Mutating a minibinder against Entamoeba signal recognition particle 19 kDa protein

The target was the putative signal recognition particle 19 kDa protein from Entamoeba, possibly a single domain of it.

Target sequence: MATQQKVDTSRWIVIYPAYIDSELTIAQGRKVSKEVSVKQPNVFDLKKACETLKVNFVLEKQRYSRQQWVMGRVRIQLKDENGVNITSFKNRITLIRAVAESVKNAREEAAKAQPAKKVGKK

Starting binder: HLSEEERRFLIDEIRTLIKDIRFDIMDLIEEGEEMSEDIFRETMRMIELDMKDLIRLIRILLQ

Co-folded model of the target and the binder:
């Protein structure tokens, strides 16, 4: 069978870290507003977001042409092989916004766990 | 002047952009009347930006 041990991800949408990077302009690759974006996201931020959102995804070792210093992207399945949407996200922009929000929330939770000023201050 | 690896990298990016643009256009055709105004505008903007990026990459590949 052509797909037994291979998953065809060619129809999955691609998200690069740059898409949700608040330090980039839209011309530099950001796809969503700065208010929903995070500083210097990486592919592992995207991985955690995909896990939290419970979407099917794969990580790929590929660079974005506008941000070649950052390695990695994710491919996310919105529609099955028959074109039927299998997620609660109706389109690419709502998914990208949800990924950005999930990364932001995860970073806020991590910041609460490790306040930067607790070392030696008292 | 591009190496073979750089050419393969750009061709992969071009293929990705084509698929993303197609995905967004089909979203507009199939769901556009049900989209909120904000999502509709952002989808149109994303298509525009991806098309500009696609043209940029094609020019780099053919320089």
């Amino acid at each position: 069978m052509a797909t037994q041990q291979k998953v065809d991800t060619s129809r999955w949408i691609v998200i690069y870290p740059a898409y949700i990077d608040s330090e980039l302009t839209i011309a530099q690759g950001r796809k969503v507003s700065k208010e929903v974006s995070v500083k210097q996201p990486n592919v592992f931020d995207l991985k955690k977001a995909c896990e939290t959102l419970k979407v099917n995804f794969v990580l790929e070792k590929q660079r974005y042409s506008r941000q070649q210093w950052v390695m990695g992207r994710v491919r996310i399945q919105l529609k099955d092989e028959n074109g039927v949407n299998i997620t609660s996200f109706k389109n690419r922009i709502t998914l990208i916004r949800a990924v950005a929000e999930s990364v932001k929330n995860a970073r806020e939770e991590a910041a609460k766990a490790q306040p930067a000023k607790k070392v030696g201050k008292k | 002047h591009l190496s073979e690896e750089e050419r393969r990298f750009l061709i992969d990016e071009i293929r990705t952009l084509i698929k993303d643009i197609r995905f967004d256009i089909m979203d507009l055709i199939e769901e556009g009347e049900e989209m909120s105004e904000d999502i509709f505008r952002e989808t149109m903007r994303m298509i525009e930006l991806d098309m500009k990026d696609l043209i940029r990459l094609i020019r780099i590949l053919l320089q």

All structures and outcomes below are computed predictions, and none was measured in an experiment.

Round 1. E42I/D53L replaced two acidic residues on the binder's second helix. E42 had only grazed the target's I93 and R97, while D53 lay against the target's loop residue R66 and formed a salt bridge with it. Predicted binding weakened relative to the starting design, and the pair was dropped. The variant could not be placed on the target with confidence. Losing the bridge to R66 was a plausible cost, but neither mutation was tried alone.

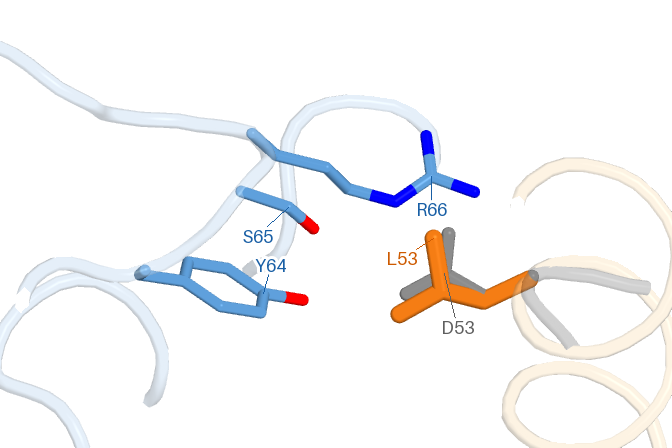
D53L near the target's Y64, S65 and R66, with the variant laid onto the earlier pose, the old side chain gray, the new one orange and target residues blue. Here and below, any dashes link polar atoms that lie close in one sampled model; a bond that most other predictions lack is treated as absent in the text.

Round 2. E34Q removed a charge from a position on the binder's first helix that made no steady contact with the target. With this mutation, the predicted affinity stayed about where it was, and the starting design was retained. Q34 also stayed clear of the target, although the binder's F9 picked up a contact with the target's Y64. Position 34 probably lay too far from the interface to matter much.

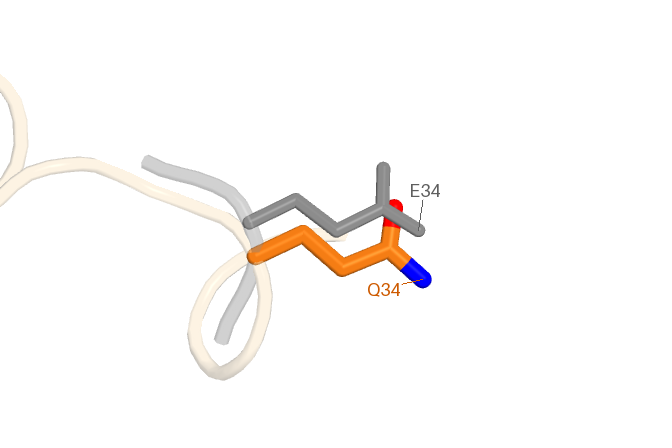
E34Q, with the old binder laid onto the new pose and no target residue near enough to draw.

Round 3. D24W/R56T altered both binder helices. D24 had rested on the target's R92 in a salt bridge, and R56 had hydrogen bonded to the target's S65 while lying against the similarly charged R66. When the pair was introduced, the predicted verdict was impaired binding, so it was discarded. No reliable pose emerged. A bulky, neutral tryptophan may have been a poor substitute for the acid at R92, though the threonine could also have contributed.

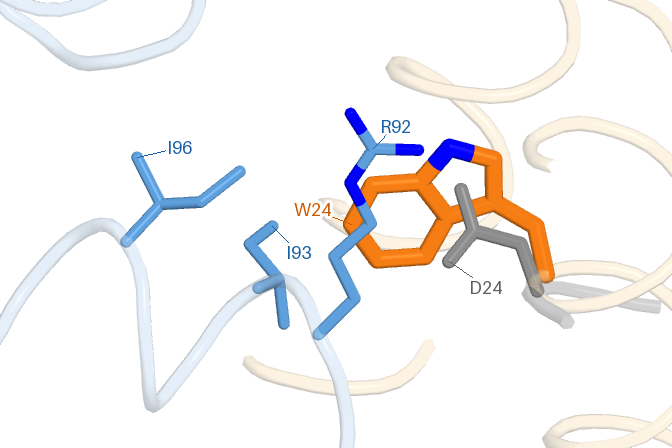
D24W beside the target's R92, I93 and I96.

Round 4. D12M changed a first-helix aspartate that hydrogen bonded to the target's Q62 and formed a salt bridge with R73, on a target strand. Predicted binding was essentially unchanged, and the mutation was not kept. M12 found no steady partner, and the binder's I39 lost touch with the target's T94. The original polar contacts apparently added little, perhaps because water competed for them.

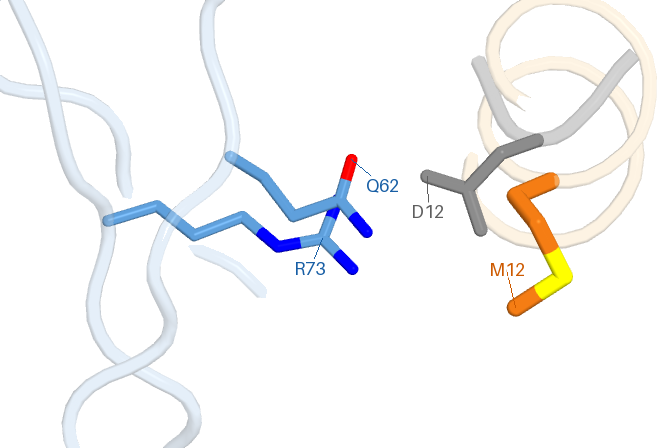
D12M with the target's Q62 and R73.

Round 5. L49F enlarged a second-helix residue that had leaned on the target's I26. With phenylalanine there, the predicted affinity rose, and this became the best design so far. F49 lay against the target's A27 and R66, and the binder's E13 gained a hydrogen bond to the backbone of the target's S65. Meanwhile E13 lost contact with the target's Y64, as did the binder's M46 with I96. The broad ring probably suited a site between a small alanine and an arginine, since aromatic faces pack well against arginine side chains.

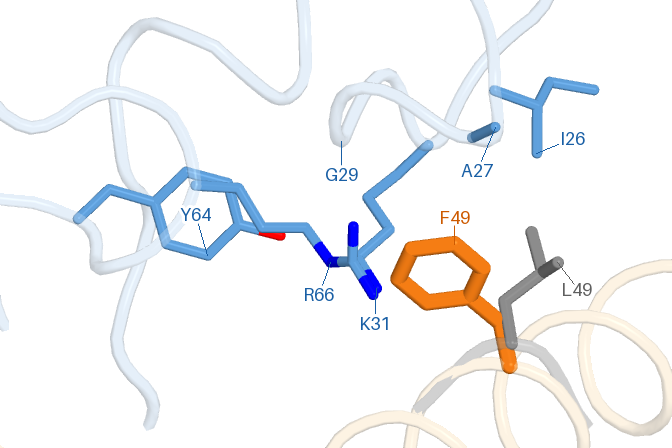
L49F among the target's I26, A27, K31, Y64 and R66.

Round 6. E13M/R56S was made on the L49F design. The binder's E13 had hydrogen bonded to the target's Y16 and the backbone of S65, packed against S65 and formed a salt bridge with R73. The binder's R56 had lain along the target's R66. The predicted verdict was severe impairment, and the pair was rejected. The variant had no trustworthy pose. Methionine could supply neither the charge nor the hydrogen bonding of glutamate, a likely cost that could not be separated from the effect of R56S.

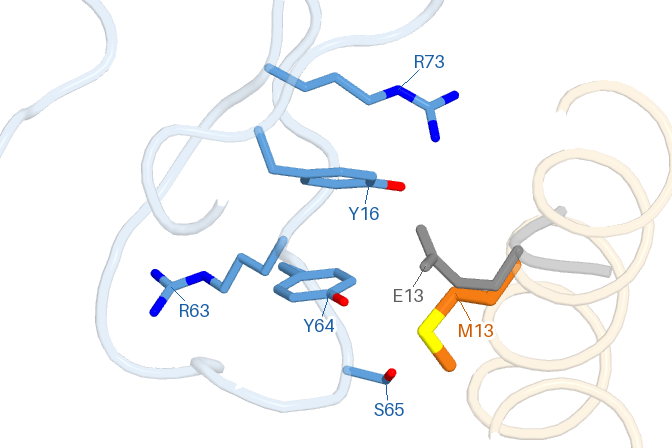
E13M near the target's Y16, Y64, S65 and R73.

Round 7. E13H/D20N replaced two acids on the binder's first helix. E13 had engaged the target's Y16, S65 and R73, and D20 had rested on the target's R92 in a salt bridge. Predicted binding weakened relative to the best design so far, which remained L49F. H13 packed against the target's Y16, Y64 and S65 without the earlier polar bonds. N20 still touched R92 and hydrogen bonded to the backbone of the target's V14, while the binder's F49 reached the target's G29. These contacts seemingly did not make up for the negative charge removed, although the cost of each mutation was unknown.

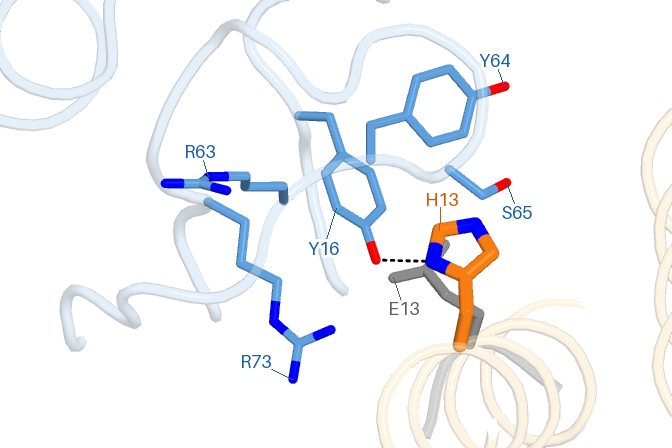
E13H with the target's Y16, Y64, S65 and R73.

Round 8. E13R alone reversed the charge of the binder glutamate facing the target's Y16, S65 and R73. With this mutation, the predicted affinity fell sharply, and it was discarded. No dependable pose was found. Arginine would have brought a longer, positive side chain toward the target's R73 and R63. Together with the methionine and histidine variants, this suggested that the site preferred an acid.

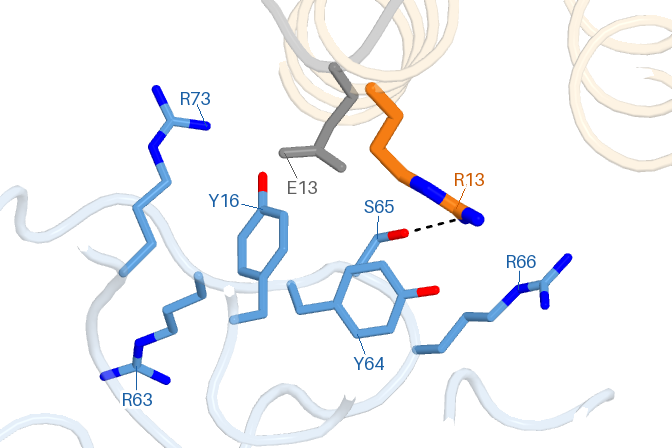
E13R near the target's Y16, R63, S65, R66 and R73.

Round 9. D27S shortened and neutralized a first-helix residue that lay against the target's loop residue N91. When it was introduced, the predicted verdict was a large improvement, and it was carried forward with L49F. S27 hydrogen bonded to the backbone of the target's K90. A small hydroxyl probably fitted this close approach better than a carboxylate, which is costly to strip of water without a positive partner. Even on this basic target, an acid was not preferred everywhere.

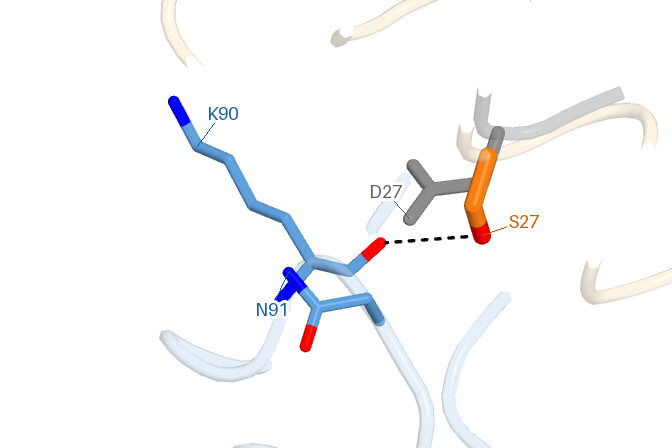
D27S beside the target's K90 and N91.

Round 10. M46E/L57K put charges in place of two hydrophobic residues on the binder's second helix. M46 had nestled against the target's K31, R92 and I93, and L57 had touched the target's S65. Predicted binding weakened greatly, and neither mutation was kept. The complex could not be modelled with confidence. Glutamate may have been ill suited to packing against I93, and lysine added positive charge near an arginine-rich loop. Either or both could have been responsible.

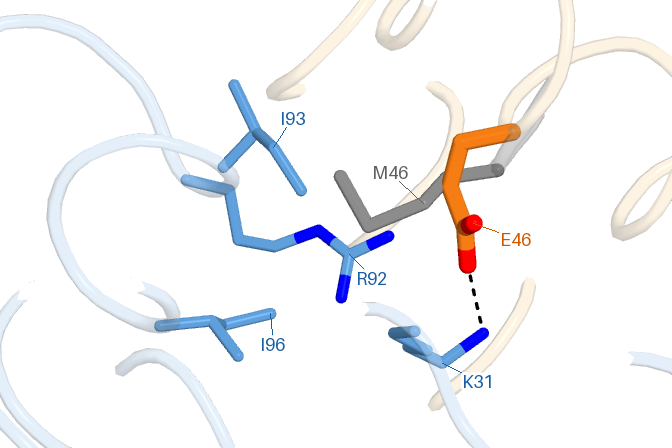
M46E among the target's K31, R92, I93 and I96.

Round 11. R8E/E42Q changed the binder's R8, on the first helix with no steady target contact, and E42, which now lay against the target's I93. With this pair, the predicted affinity rose, and both joined the best design so far. E8 remained out of contact, Q42 stayed on I93, and the binder's F9 gained the target's Q62. The binder's E13 lost its bonds to the target's Y16 and R73, and D53 packed less closely on the target's R66. These contacts did not explain the gain. A neutral amide may have suited I93, or E8 may have helped through long-range attraction, but neither was isolated.

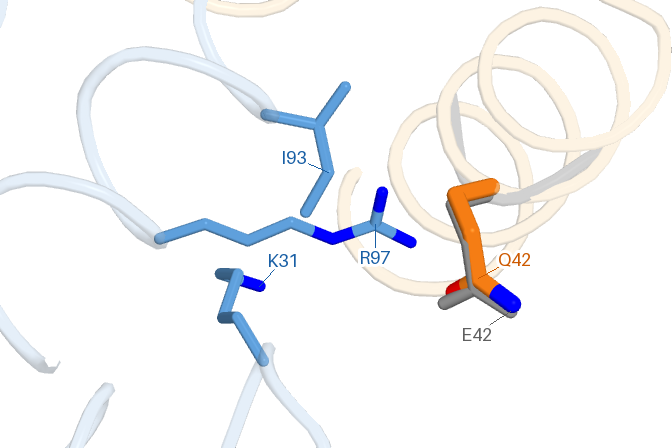
E42Q near the target's K31, I93 and R97.

Round 12. K19M replaced a first-helix lysine that by now only brushed the target's S10. The predicted verdict was improved binding, and the mutation was carried forward. M19 packed against the target's R11, and the binder's D20 gained a hydrogen bond to the backbone of the target's V14. Methionine likely offered a similar reach without placing a positive charge beside an arginine.

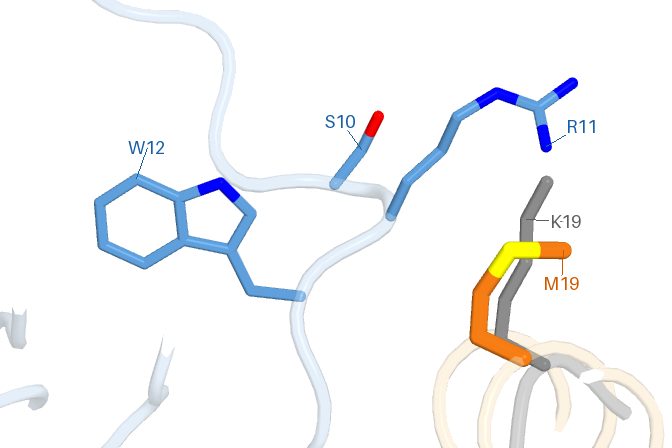
K19M with the target's S10, R11 and W12.

Round 13. F9R/D50Y altered one position on each binder helix. F9 had covered the target's loop at Q62, R63 and S65, and D50 had formed salt bridges with the target's K31 and R92. Predicted binding weakened greatly relative to the best design so far, and the pair was dropped. R9 scarcely reached Q62. Y50 hydrogen bonded to the target's Y19 and R92 and packed on K31 and R92. The binder's Q42 and F49 gained contacts around K31, but its D24 and M46 lost packing on R92, and S27 lost its bond to the target's K90. Both the missing ring at position 9 and the missing charge at 50 were plausible causes.

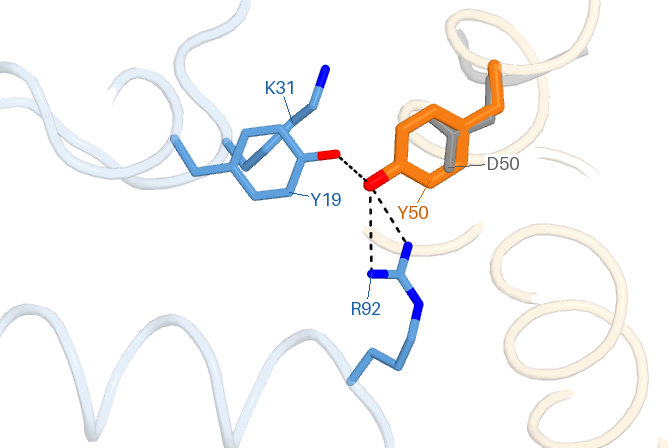
D50Y among the target's Y19, K31 and R92.

Round 14. E13N/R56Q put neutral amides at two binder positions facing the same target loop. E13 had packed on Y64 and S65 and hydrogen bonded to the side chain and backbone of S65, while R56 had bonded to S65 and lain along R66. With this pair, the predicted affinity fell, and it was not kept. N13 hydrogen bonded to the backbone of R63 and S65, but Q56 had no lasting contact. The binder's D12 and L57 gained packing on the target's Q62 and S65, respectively. The result again fitted a preference for glutamate at 13, although losing the contacts of R56 may also have mattered.

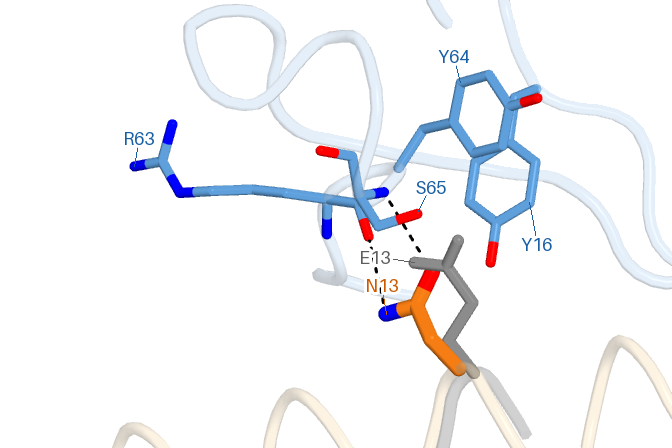
E13N near the target's Y16, R63, Y64 and S65.

Round 15. F9I swapped the binder ring covering the target's Q62, R63 and S65 for a branched aliphatic side chain. When it was introduced, the predicted verdict was severe impairment, and F9 was retained. I9 made only glancing contact with Q62, and a new hydrogen bond from the binder's T16 to the target's R75 did not compensate. Hydrophobicity alone was evidently not enough. Since arginine had also failed to cover this loop, the flat aromatic shape was probably what counted.

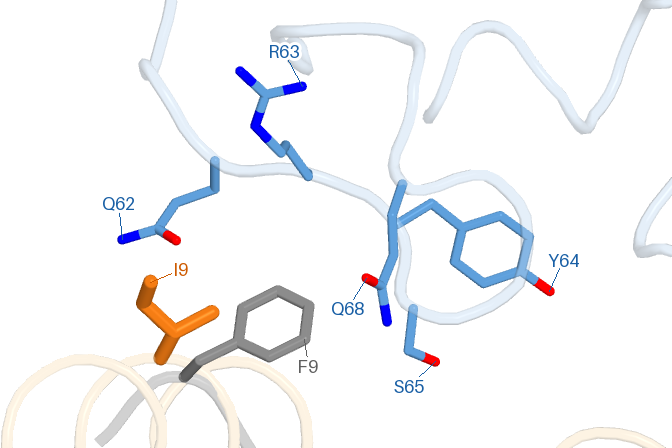
F9I beside the target's Q62, R63, Y64 and S65.

Round 16. F49K replaced the second-helix ring that lay against the target's A27 and R66. Predicted binding weakened greatly, and the mutation was discarded. K49 still touched A27 but brought its positive charge close to R66. The binder's E13 and D20 lost their bonds to the target backbone, and its R56 no longer packed on R66, although E13 regained the target's Y16. Repulsion and lost ring packing were the likely reasons, consistent with phenylalanine having outperformed leucine here.

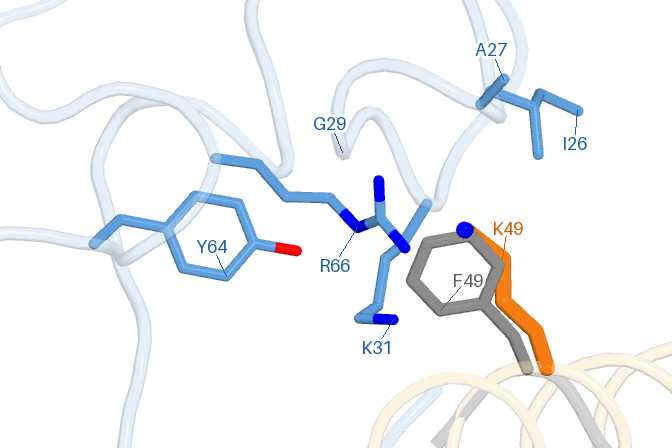
F49K among the target's I26, A27, K31 and R66.

Round 17. D24Y replaced the first-helix aspartate that rested on the target's R92 in a salt bridge. With tyrosine there, the predicted affinity fell sharply, and the mutation was rejected. Y24 hydrogen bonded to R92 and packed against R92 and I93. The binder's E13 and Q42 gained polar contacts, but E13 lost packing on the target's Y64, D20 lost its bond to the target's V14, and the binder's F23 left the target's K79. As the tryptophan variant had hinted, a large neutral ring seemed unable to stand in for a compact acid at R92.

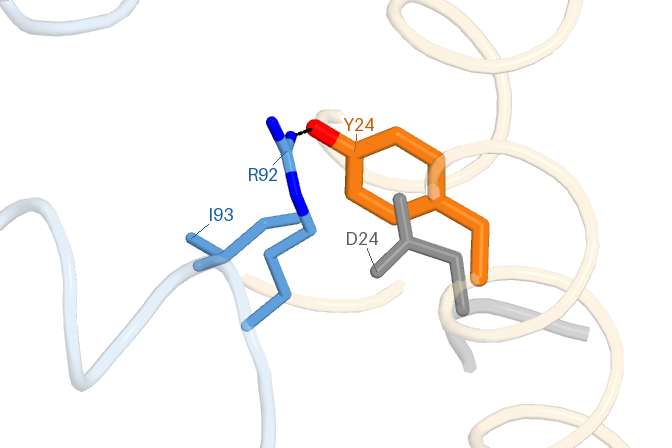
D24Y with the target's R92 and I93.

The best design overall came from round 12 and carried R8E/K19M/D27S/E42Q/L49F. It was predicted to bind far better than the starting design, with a confidently modelled interface.

Final binder: HLSEEEREFLIDEIRTLIMDIRFDIMSLIEEGEEMSEDIFRQTMRMIEFDMKDLIRLIRILLQ

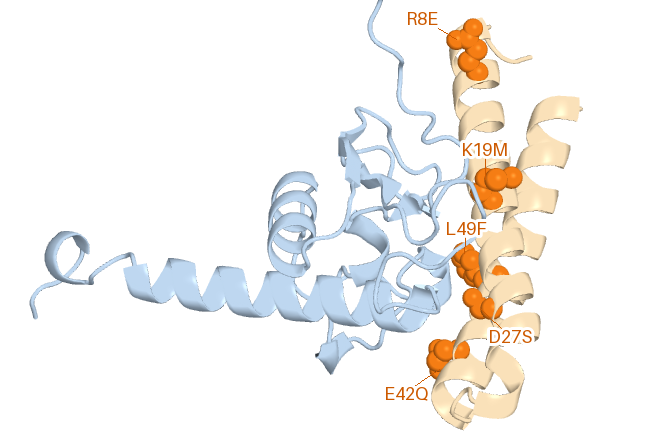
The final complex, with the target pale blue, the binder pale orange and the side chains that differ from the start as orange spheres.

For this target, the predictions favored a binder that placed acids against its basic residues and aromatic rings against its R63 to R66 loop. The clearest support came from single mutations at binder positions 9, 13, 24, 27 and 49. Phenylalanine was preferred at 9, over the target's Q62, R63 and S65, and at 49, between A27 and R66. Glutamate was preferred at 13, beside the target's S65, and aspartate at 24, against R92. Position 27 did best with a small serine that could bond to the target's K90 backbone, and position 19 benefited from a neutral methionine beside the target's R11.

The binder's D20 and D50 also engaged the target's R92, D53 paired with R66, M46 packed on I93, and R56 bonded to S65. Keeping them was favored, but on weaker evidence, because each was changed only alongside another residue. E8 and Q42 were likewise supported only as a pair. The binder's F23 packed against the target's I13, L78 and R92 but was never varied, while positions 12 and 34 tolerated the substitutions tried. The predictions argued against positive charge at 13 or 49, a non-aromatic side chain at 9, and bulky rings in place of the acids around R92, even when those rings made new contacts.